Designing a minibinder against a HesB-like selenoprotein from Filifactor

A helix lysine stood out in the binding site on this target, the HesB-like selenoprotein from Filifactor. It offered both a positive charge and a long hydrocarbon stem, next to a patch of leucines and isoleucines and the edge of a beta strand. The binder was a 72-residue miniprotein. All structures were computed, and every effect reported here came from a prediction of the interface, with nothing measured.

Target sequence: MIRFSHSYVFIQSQGGNNMSIRMNKEAADALKELLTSKGIEATDIRVFVAGFSCSGPQFNLAIDPAKEGDYSVEIDGFTLRAEQKLIDEFGGFEIKHFSDGTNSGIYIEPDIKPQSSCSSCGGGCH

Starting binder sequence: PTIFIANNELFYIDAIGGIIYLWRDKEEVRFPIEGDYFEVEAVFDGIRYRFMIVRDDNEPNKYYAGGRPIPN

Predicted complex (target, then binder):
């Protein structure tokens, strides 16, 4: 039974990365080791706006319980959360681990990169 | 207290009696609360940081922070 007249059918297995917050294995391992080294058993992790720079908002991770209106996803034993309005504005977030052999760290990138909060501020843009 | 990450280290922030307490391991710094968003600088383990401190929209005594190392 196939209808052709106006059909597009949303099928799917969209496979892969439908999640609005994503974290690679390296970042998950780094975060787990960091928390474990301090004896912290919490697994509720929030992505939030931690400040602003000439490049736009700066994002960070905190240990924080669920709030009403959160997007959440479970990855590698963590529940990762952000306010839905933040997801709507920035499309989603990737939590990554970088290492260049000497330096390493966890960082967060928004999917929609903001521009030009610099234009009125003068700083470095200021 | 709230726990956050800066420079791949765990930091803690709490607000008590109009004072922000910000610490890592055994090093603590204290600042007066200067509004809903403000920035402070401090040194931890020989590294100079700029911290951005933000009050929660719903809980007036709850603060979040982010931070990054800055050049000396």
């Amino acid at each position: 039974m196939i209808r052709f007249s106006h059909s597009y059918v949303f099928i799917q297995s969209q496979g892969g990365n439908n999640m609005s917050i994503r974290m690679n294995k390296e970042a998950a391992d780094a975060l787990k080791e960091l928390l474990t080294s301090k004896g912290i058993e919490a697994t509720d992790i929030r992505v939030f706006v931690a400040g602003f720079s000439c490049s736009g908002p700066q994002f960070n991770l905190a240990i924080d319980p669920a709030k009403e209106g959160d997007y959440s996803v479970e990855i590698d034993g963590f529940t990762l959360r952000a306010e839905q309005k933040l997801i709507d504005e920035f499309g989603g977030f990737e939590i990554k681990h970088f290492s260049d052999g000497t330096n390493s760290g966890i960082y967060i990138e928004p999917d929609i990169k903001p521009q030009s909060s610099c234009s009125s501020c003068g700083g470095g843009c200021h | 207290p709230t726990i956050f990450i800066a420079n791949n280290e765990l930091f803690y922030i709490d607000a008590i009696g109009g004072i922000i307490y910000l610490w890592r391991d055994k090093e603590e710094v204290r600042f007066p609360i200067e509004g809903d968003y403000f920035e402070v600088e401090a040194v931890f383990d020989g590294i100079r940081y700029r911290f951005m401190i933000v009050r929660d929209d719903n809980e007036p005594n709850k603060y979040y922070a982010g931070g990054r190392p800055i050049p000396n």

At the start, the binder's first strand paired with the target's, through backbone hydrogen bonds from binder I3 to target I63 and from binder I5 to target N60 and L61. Binder L10 lay against target L34, L35 and K38, that helix lysine. Binder D25, D56 and K62 formed salt bridges with target K38, K67 and D64, respectively. Each step applied one or more swaps to the binder and was compared with the incumbent, the best design up to then.

Step 1. The I3L+K62F change seemed to hurt predicted binding. Binder I3 had rested on target I40 and I63, and binder K62 had paired with target D64, but the variant could not be placed reliably. Leucine favors strands less than isoleucine does, and phenylalanine cannot form a salt bridge, so either swap could have been responsible.

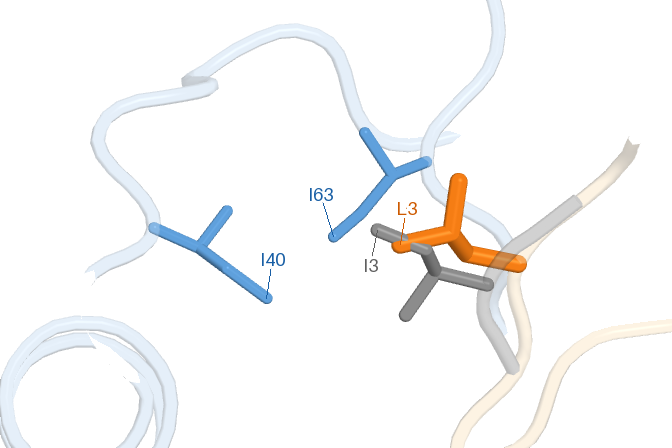
The I3L swap near target I40 and I63, with the old side chain in gray, the new one in orange and target residues in blue. Dashes in these pictures mark polar contacts in a single prediction; the text follows the consensus of the predictions, so the two can differ.

Step 2. For D25H, predicted binding to the target was lower. The binder's loop aspartate had formed a salt bridge with target K38, and with histidine there the model found no dependable arrangement. Histidine is mostly neutral, so the missing negative charge was a likely cause.

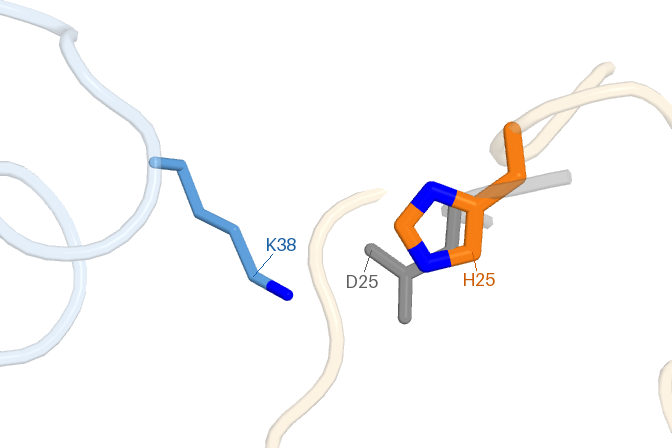
The D25H swap beside target K38.

Step 3. Note: L10F+Y12A was expected to leave the complex about as strong as before. On the binder's second strand, F10 kept the leucine's contacts with target L34, L35 and K38 and also reached I40 and I63. Binder Y12 had grazed target I40, whereas alanine made no lasting contact. Elsewhere, binder E9 paired with target K38 and binder V54 met target A50, but binder D56 approached the like-charged target E83. Gains and losses may have cancelled, and the starting design remained the incumbent.

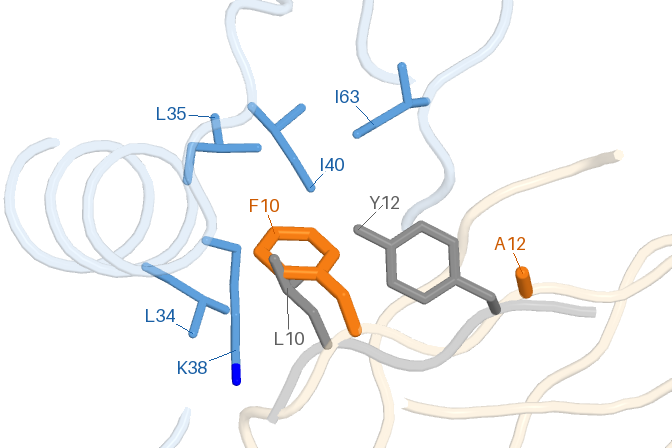
The L10F+Y12A swaps with target L34, L35, K38, I40 and I63.

Step 4. The F11W change seemed to help in the prediction, and it was kept. Neither ring at this second-strand position touched the target consistently, though binder V54 gained a contact with target A50. Tryptophan may have adjusted the binder's own packing, but the contacts gave no direct explanation.

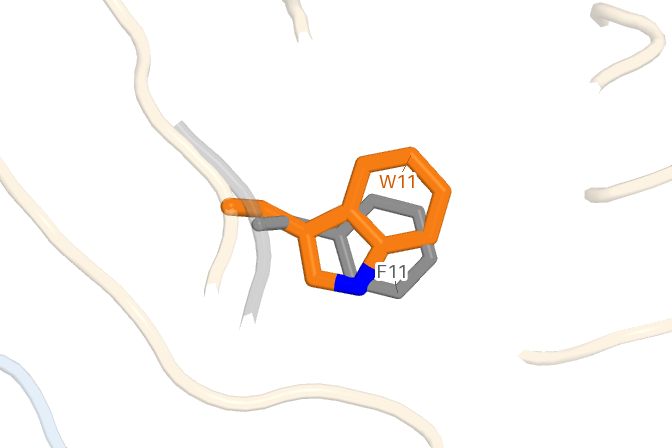
The F11W swap, with no target residue near enough to draw.

Step 5. For E34R, computed binding was roughly steady, and the incumbent stayed. This binder loop position had no lasting contact with the target as glutamate or as arginine, which probably explained why even a charge reversal mattered so little.

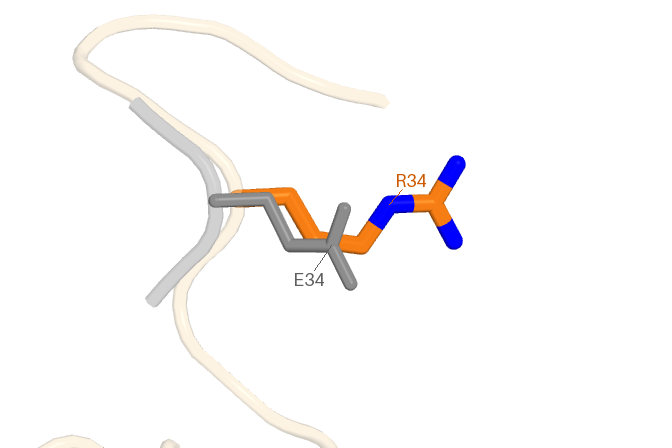
The E34R swap, with no target residue close enough to show.

Step 6. Note: I3Q was expected to weaken the complex. Glutamine preserved both the backbone hydrogen bond and the side-chain contact with target I63. However, binder L10 lost touch with target L35, and binder K62 moved near the positive target K67. A polar amide probably suited this greasy spot less well than isoleucine, letting the binder settle differently.

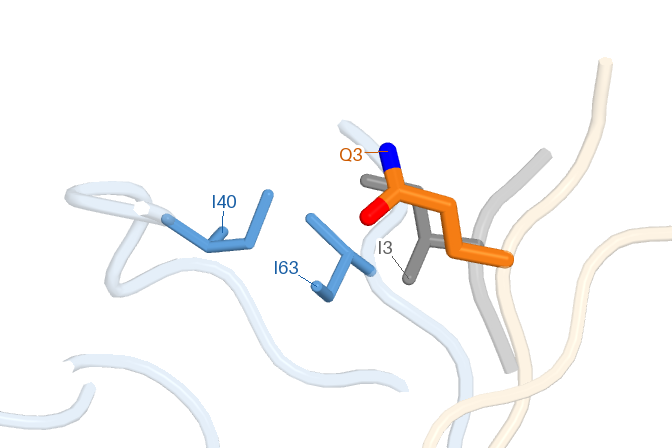
The I3Q swap next to target I40 and I63.

Step 7. The I5D+A65S change seemed to hurt predicted binding badly. Binder I5 had sat against target L34 and L61 within the strand pairing, while binder A65 had only brushed target F48 and N60. The variant had no trustworthy docking. A charge among leucines, on a residue that forms strands poorly, was the likelier culprit, although the swaps were not tested separately.

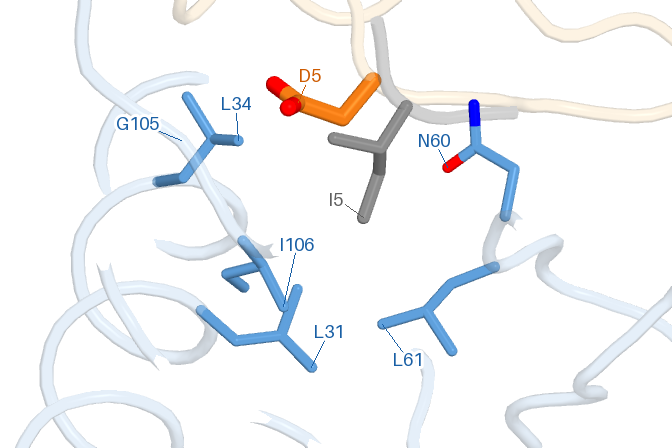
The I5D swap among target L31, L34, N60, L61, G105 and I106.

Step 8. For E9M+Y63W, predicted binding was higher, and both swaps joined W11 in the incumbent. Binder position 9 skimmed target L34 before and after, and binder position 63 stayed clear of the target with either ring. The contacts did not explain the gain, and this step alone could not assign it to either swap.

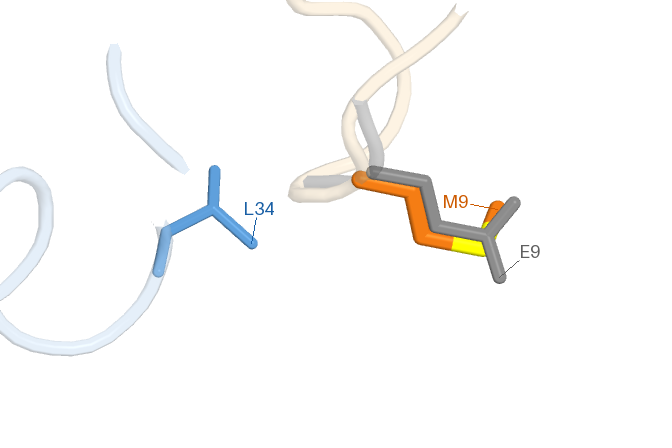
The E9M swap near target L34.

Step 9. Note: Y12W was expected to strengthen the complex, and it was carried forward. Where the binder's tyrosine had made only glancing contact with target I40, tryptophan settled against it. The larger ring system probably covered more of this hydrophobic loop residue.

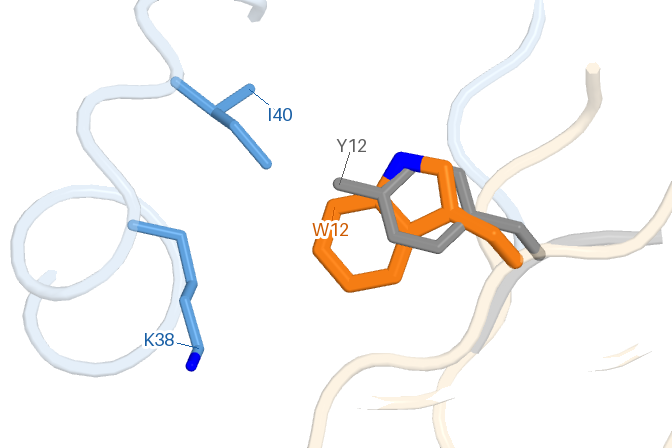
The Y12W swap beside target K38 and I40.

Step 10. The M9E change seemed to hurt in the prediction. It restored the binder's original glutamate while leaving W63 in place, so it showed that methionine contributed in its own right. Both residues made only light contact with target L34. An uncharged, nonpolar side chain may simply have been the better neighbor for that leucine.

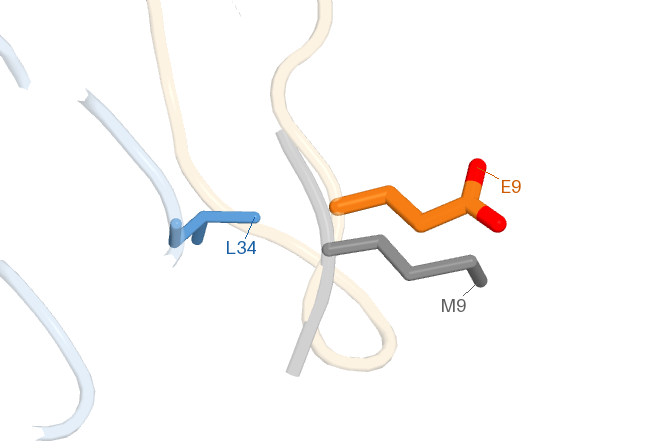
The M9E swap near target L34.

Step 11. For L10D+G66N, computed binding was much lower. Binder L10 had nestled against target L34, L35 and K38, and binder G66 had lain just within reach of target A50 and N60. The variant's position became uncertain. Aspartate would be costly to bury against leucines, even with a lysine nearby, and asparagine may have crowded the space left by glycine. Their shares could not be separated.

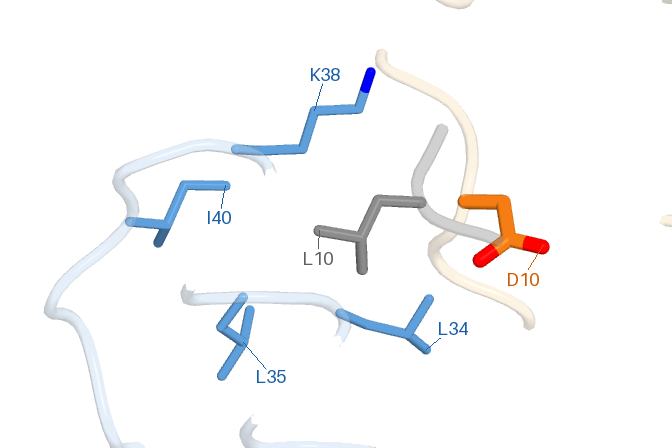
The L10D swap, with the variant overlaid on the earlier design's pose, near target L34, L35, K38 and I40.

Step 12. Note: I5L+Y37L was expected to weaken the complex. Binder L5 kept the backbone bonds to target N60 and L61, still lay against L61, and reached I106 as well. Binder Y37 had covered target G51, but its replacement only brushed target F52. Binder I3 gained target I40, while binder V54 lost target A50. A flat ring fits well over glycine's exposed backbone, so losing it may have mattered, though I5L was not cleared.

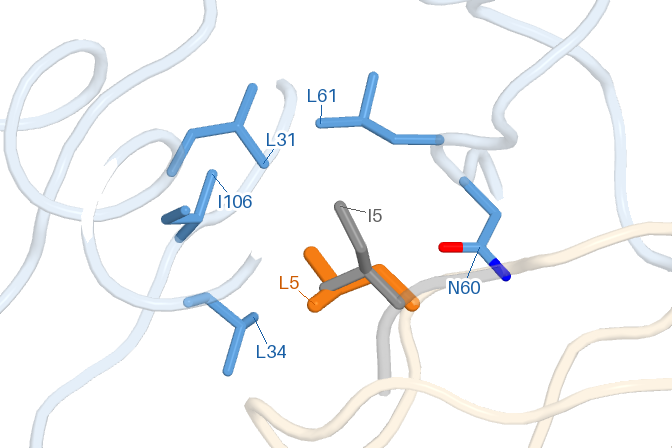
The I5L swap among target L31, L34, N60, L61 and I106.

Step 13. The T2S+D25E change seemed to do considerable harm to predicted binding. Binder E25 still formed the salt bridge with target K38, while serine gave up T2's faint contacts with target A62 and I63. Farther away, binder Y37, V54 and Y64 lost their contacts with target G51, A50 and A62, respectively. The longer acid or the loss of a strand-favoring threonine may have shifted the binder. Either way, keeping the charge pair was not enough.

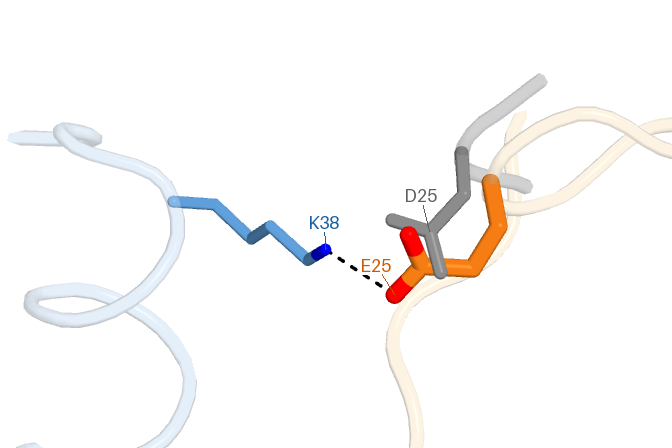
The D25E swap beside target K38.

Step 14. For V54F, predicted binding was lower. The new ring on the binder's sixth strand kept valine's contact with target A50 and added F48. Yet binder Y37 left target G51, binder Y64 left target A62, and binder A65 lost its backbone hydrogen bond to target N60. The extra bulk apparently propped the surfaces apart.

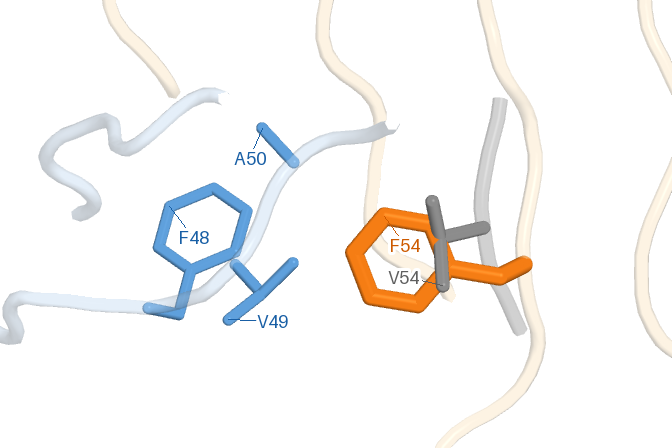
The V54F swap against target F48, V49 and A50.

Step 15. Note: K62R was expected to weaken the complex greatly. Arginine kept this binder loop's salt bridge with target D64 and also leaned on target P65. Binder I3 gained target I40, and binder N8 bonded to the backbone of target I106. Against that, binder D56 came near the negative target D64, and binder V54 slipped off target A50. The bulkier head may have displaced the loop, but the contacts hardly accounted for so large a drop.

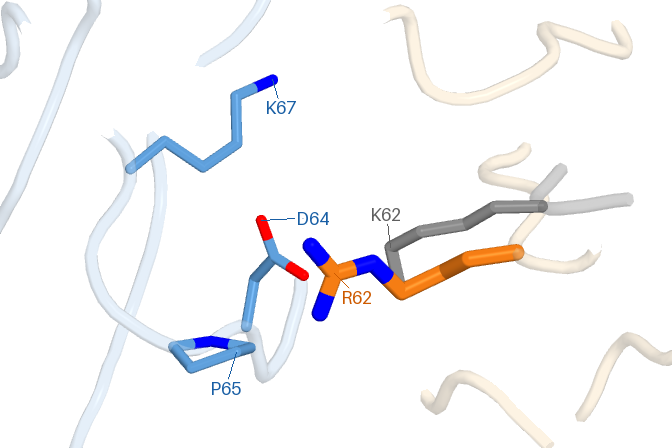
The K62R swap with target D64, P65 and K67.

Step 16. The D57N+K62R change seemed to hurt predicted binding. Binder D57 had formed a salt bridge with target K85 while sitting near the like-charged E83, and asparagine gave up both. Binder R62 paired with target D64 and bonded to the backbone of I63, while binder F4 lost target A62. The drop was milder than with K62R alone, which suggested that arginine was the liability and that the mixed interactions of D57 were worth little.

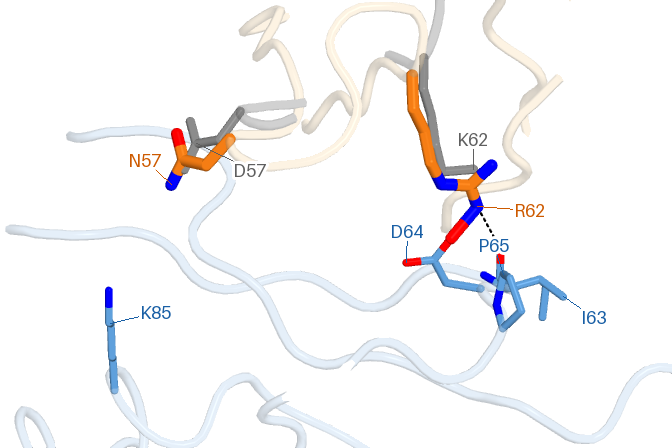
The D57N+K62R swaps with target I63, D64, P65 and K85.

Step 17. For L10W, computed binding was far lower. The binder's leucine had fitted against target L34, L35 and K38, and with tryptophan the model could not settle on a placement. Since phenylalanine had been tolerated alongside Y12A, the spot seemed to have room for a modest ring but not for this one, at least with W12 next door.

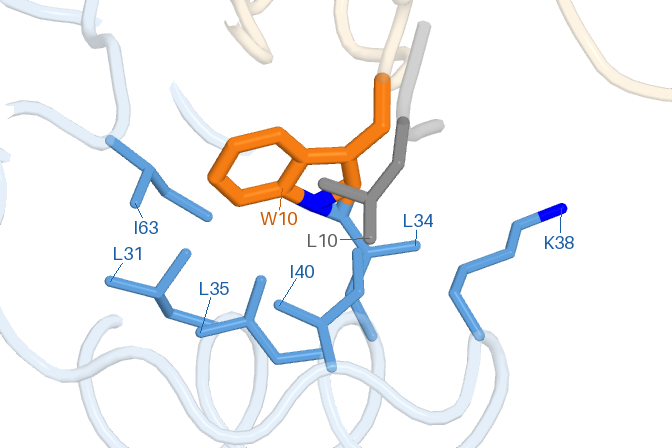
The L10W swap among target L31, L34, L35, K38, I40 and I63.

Step 18. Note: F4T was expected to weaken the complex sharply. Binder F4 had rested on target A62, between the two residues that made the first strand's backbone bonds. With threonine, no reliable complex emerged. Threonine suits strands, so the lost hydrophobic bulk was the more plausible cause, whether it had served the interface or the binder's own fold.

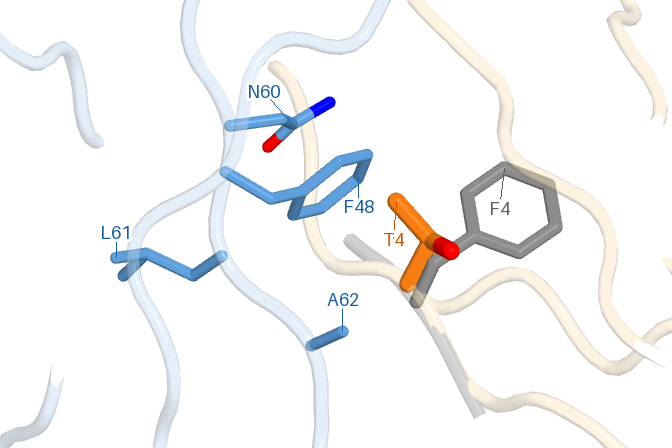
The F4T swap near target F48, N60, L61 and A62.

Step 19. The M52S+Y64L change seemed to help predicted binding, and both swaps were kept. Binder M52 had lain over target A50 and G51, whereas serine hydrogen-bonded to the backbone of A50. Binder Y64 had touched target R46, F48, A62 and D64 and bonded to D64 and K67, while leucine kept only F48. Binder N58 gained a hydrogen bond to target E83, though binder D56 neared target D64 and binder F4 lost target A62. Smaller side chains may have let the sheets sit more comfortably together, but neither swap could be credited alone.

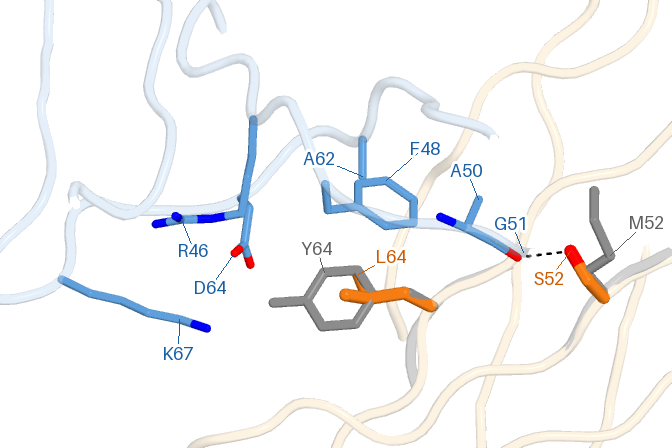
The M52S+Y64L swaps with target R46, F48, A50, G51, A62, D64 and K67.

That design was the overall best. It carried E9M+F11W+Y12W+M52S+Y63W+Y64L, had a confidently modelled interface, and was predicted to bind far better than the starting design.

Final binder sequence: PTIFIANNMLWWIDAIGGIIYLWRDKEEVRFPIEGDYFEVEAVFDGIRYRFSIVRDDNEPNKWLAGGRPIPN

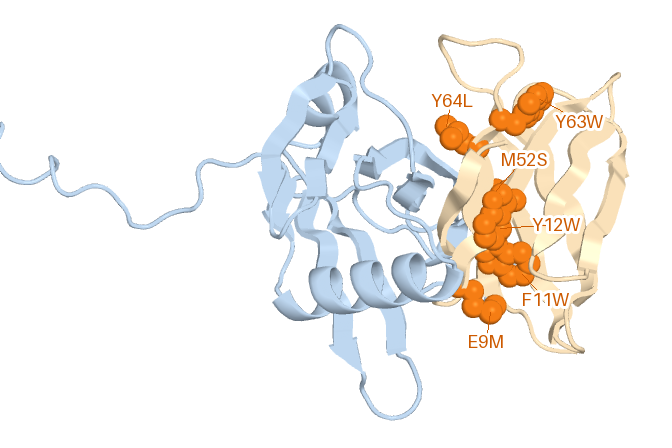
The final complex, with the target in pale blue, the binder in pale orange and the side chains that differ from the start as orange spheres.

Overall, the predictions favored a binder strand paired with target N60, L61 and I63, carrying hydrophobic I3, F4 and I5. Over the target's L34, L35, K38 and I40, they favored a medium-sized nonpolar residue at binder position 10, with methionine at 9 and tryptophan at 12. Tryptophan at 11 also helped, without touching the target. Near target F48, A50 and G51, the preferred binder kept the Y37 ring and compact V54, and took S52 and L64 as a pair. Around the rim, it kept D25 for target K38 and K62 for target D64.

The predictions disfavored polar or charged residues on the hydrophobic patch, a small residue at binder position 4, and oversized ones such as W10 or F54. Variants with longer versions of the charged partners, E25 or R62, fared poorly even with their salt bridges intact. An added contact was no assurance of better predicted binding, especially when neighboring contacts were lost in exchange.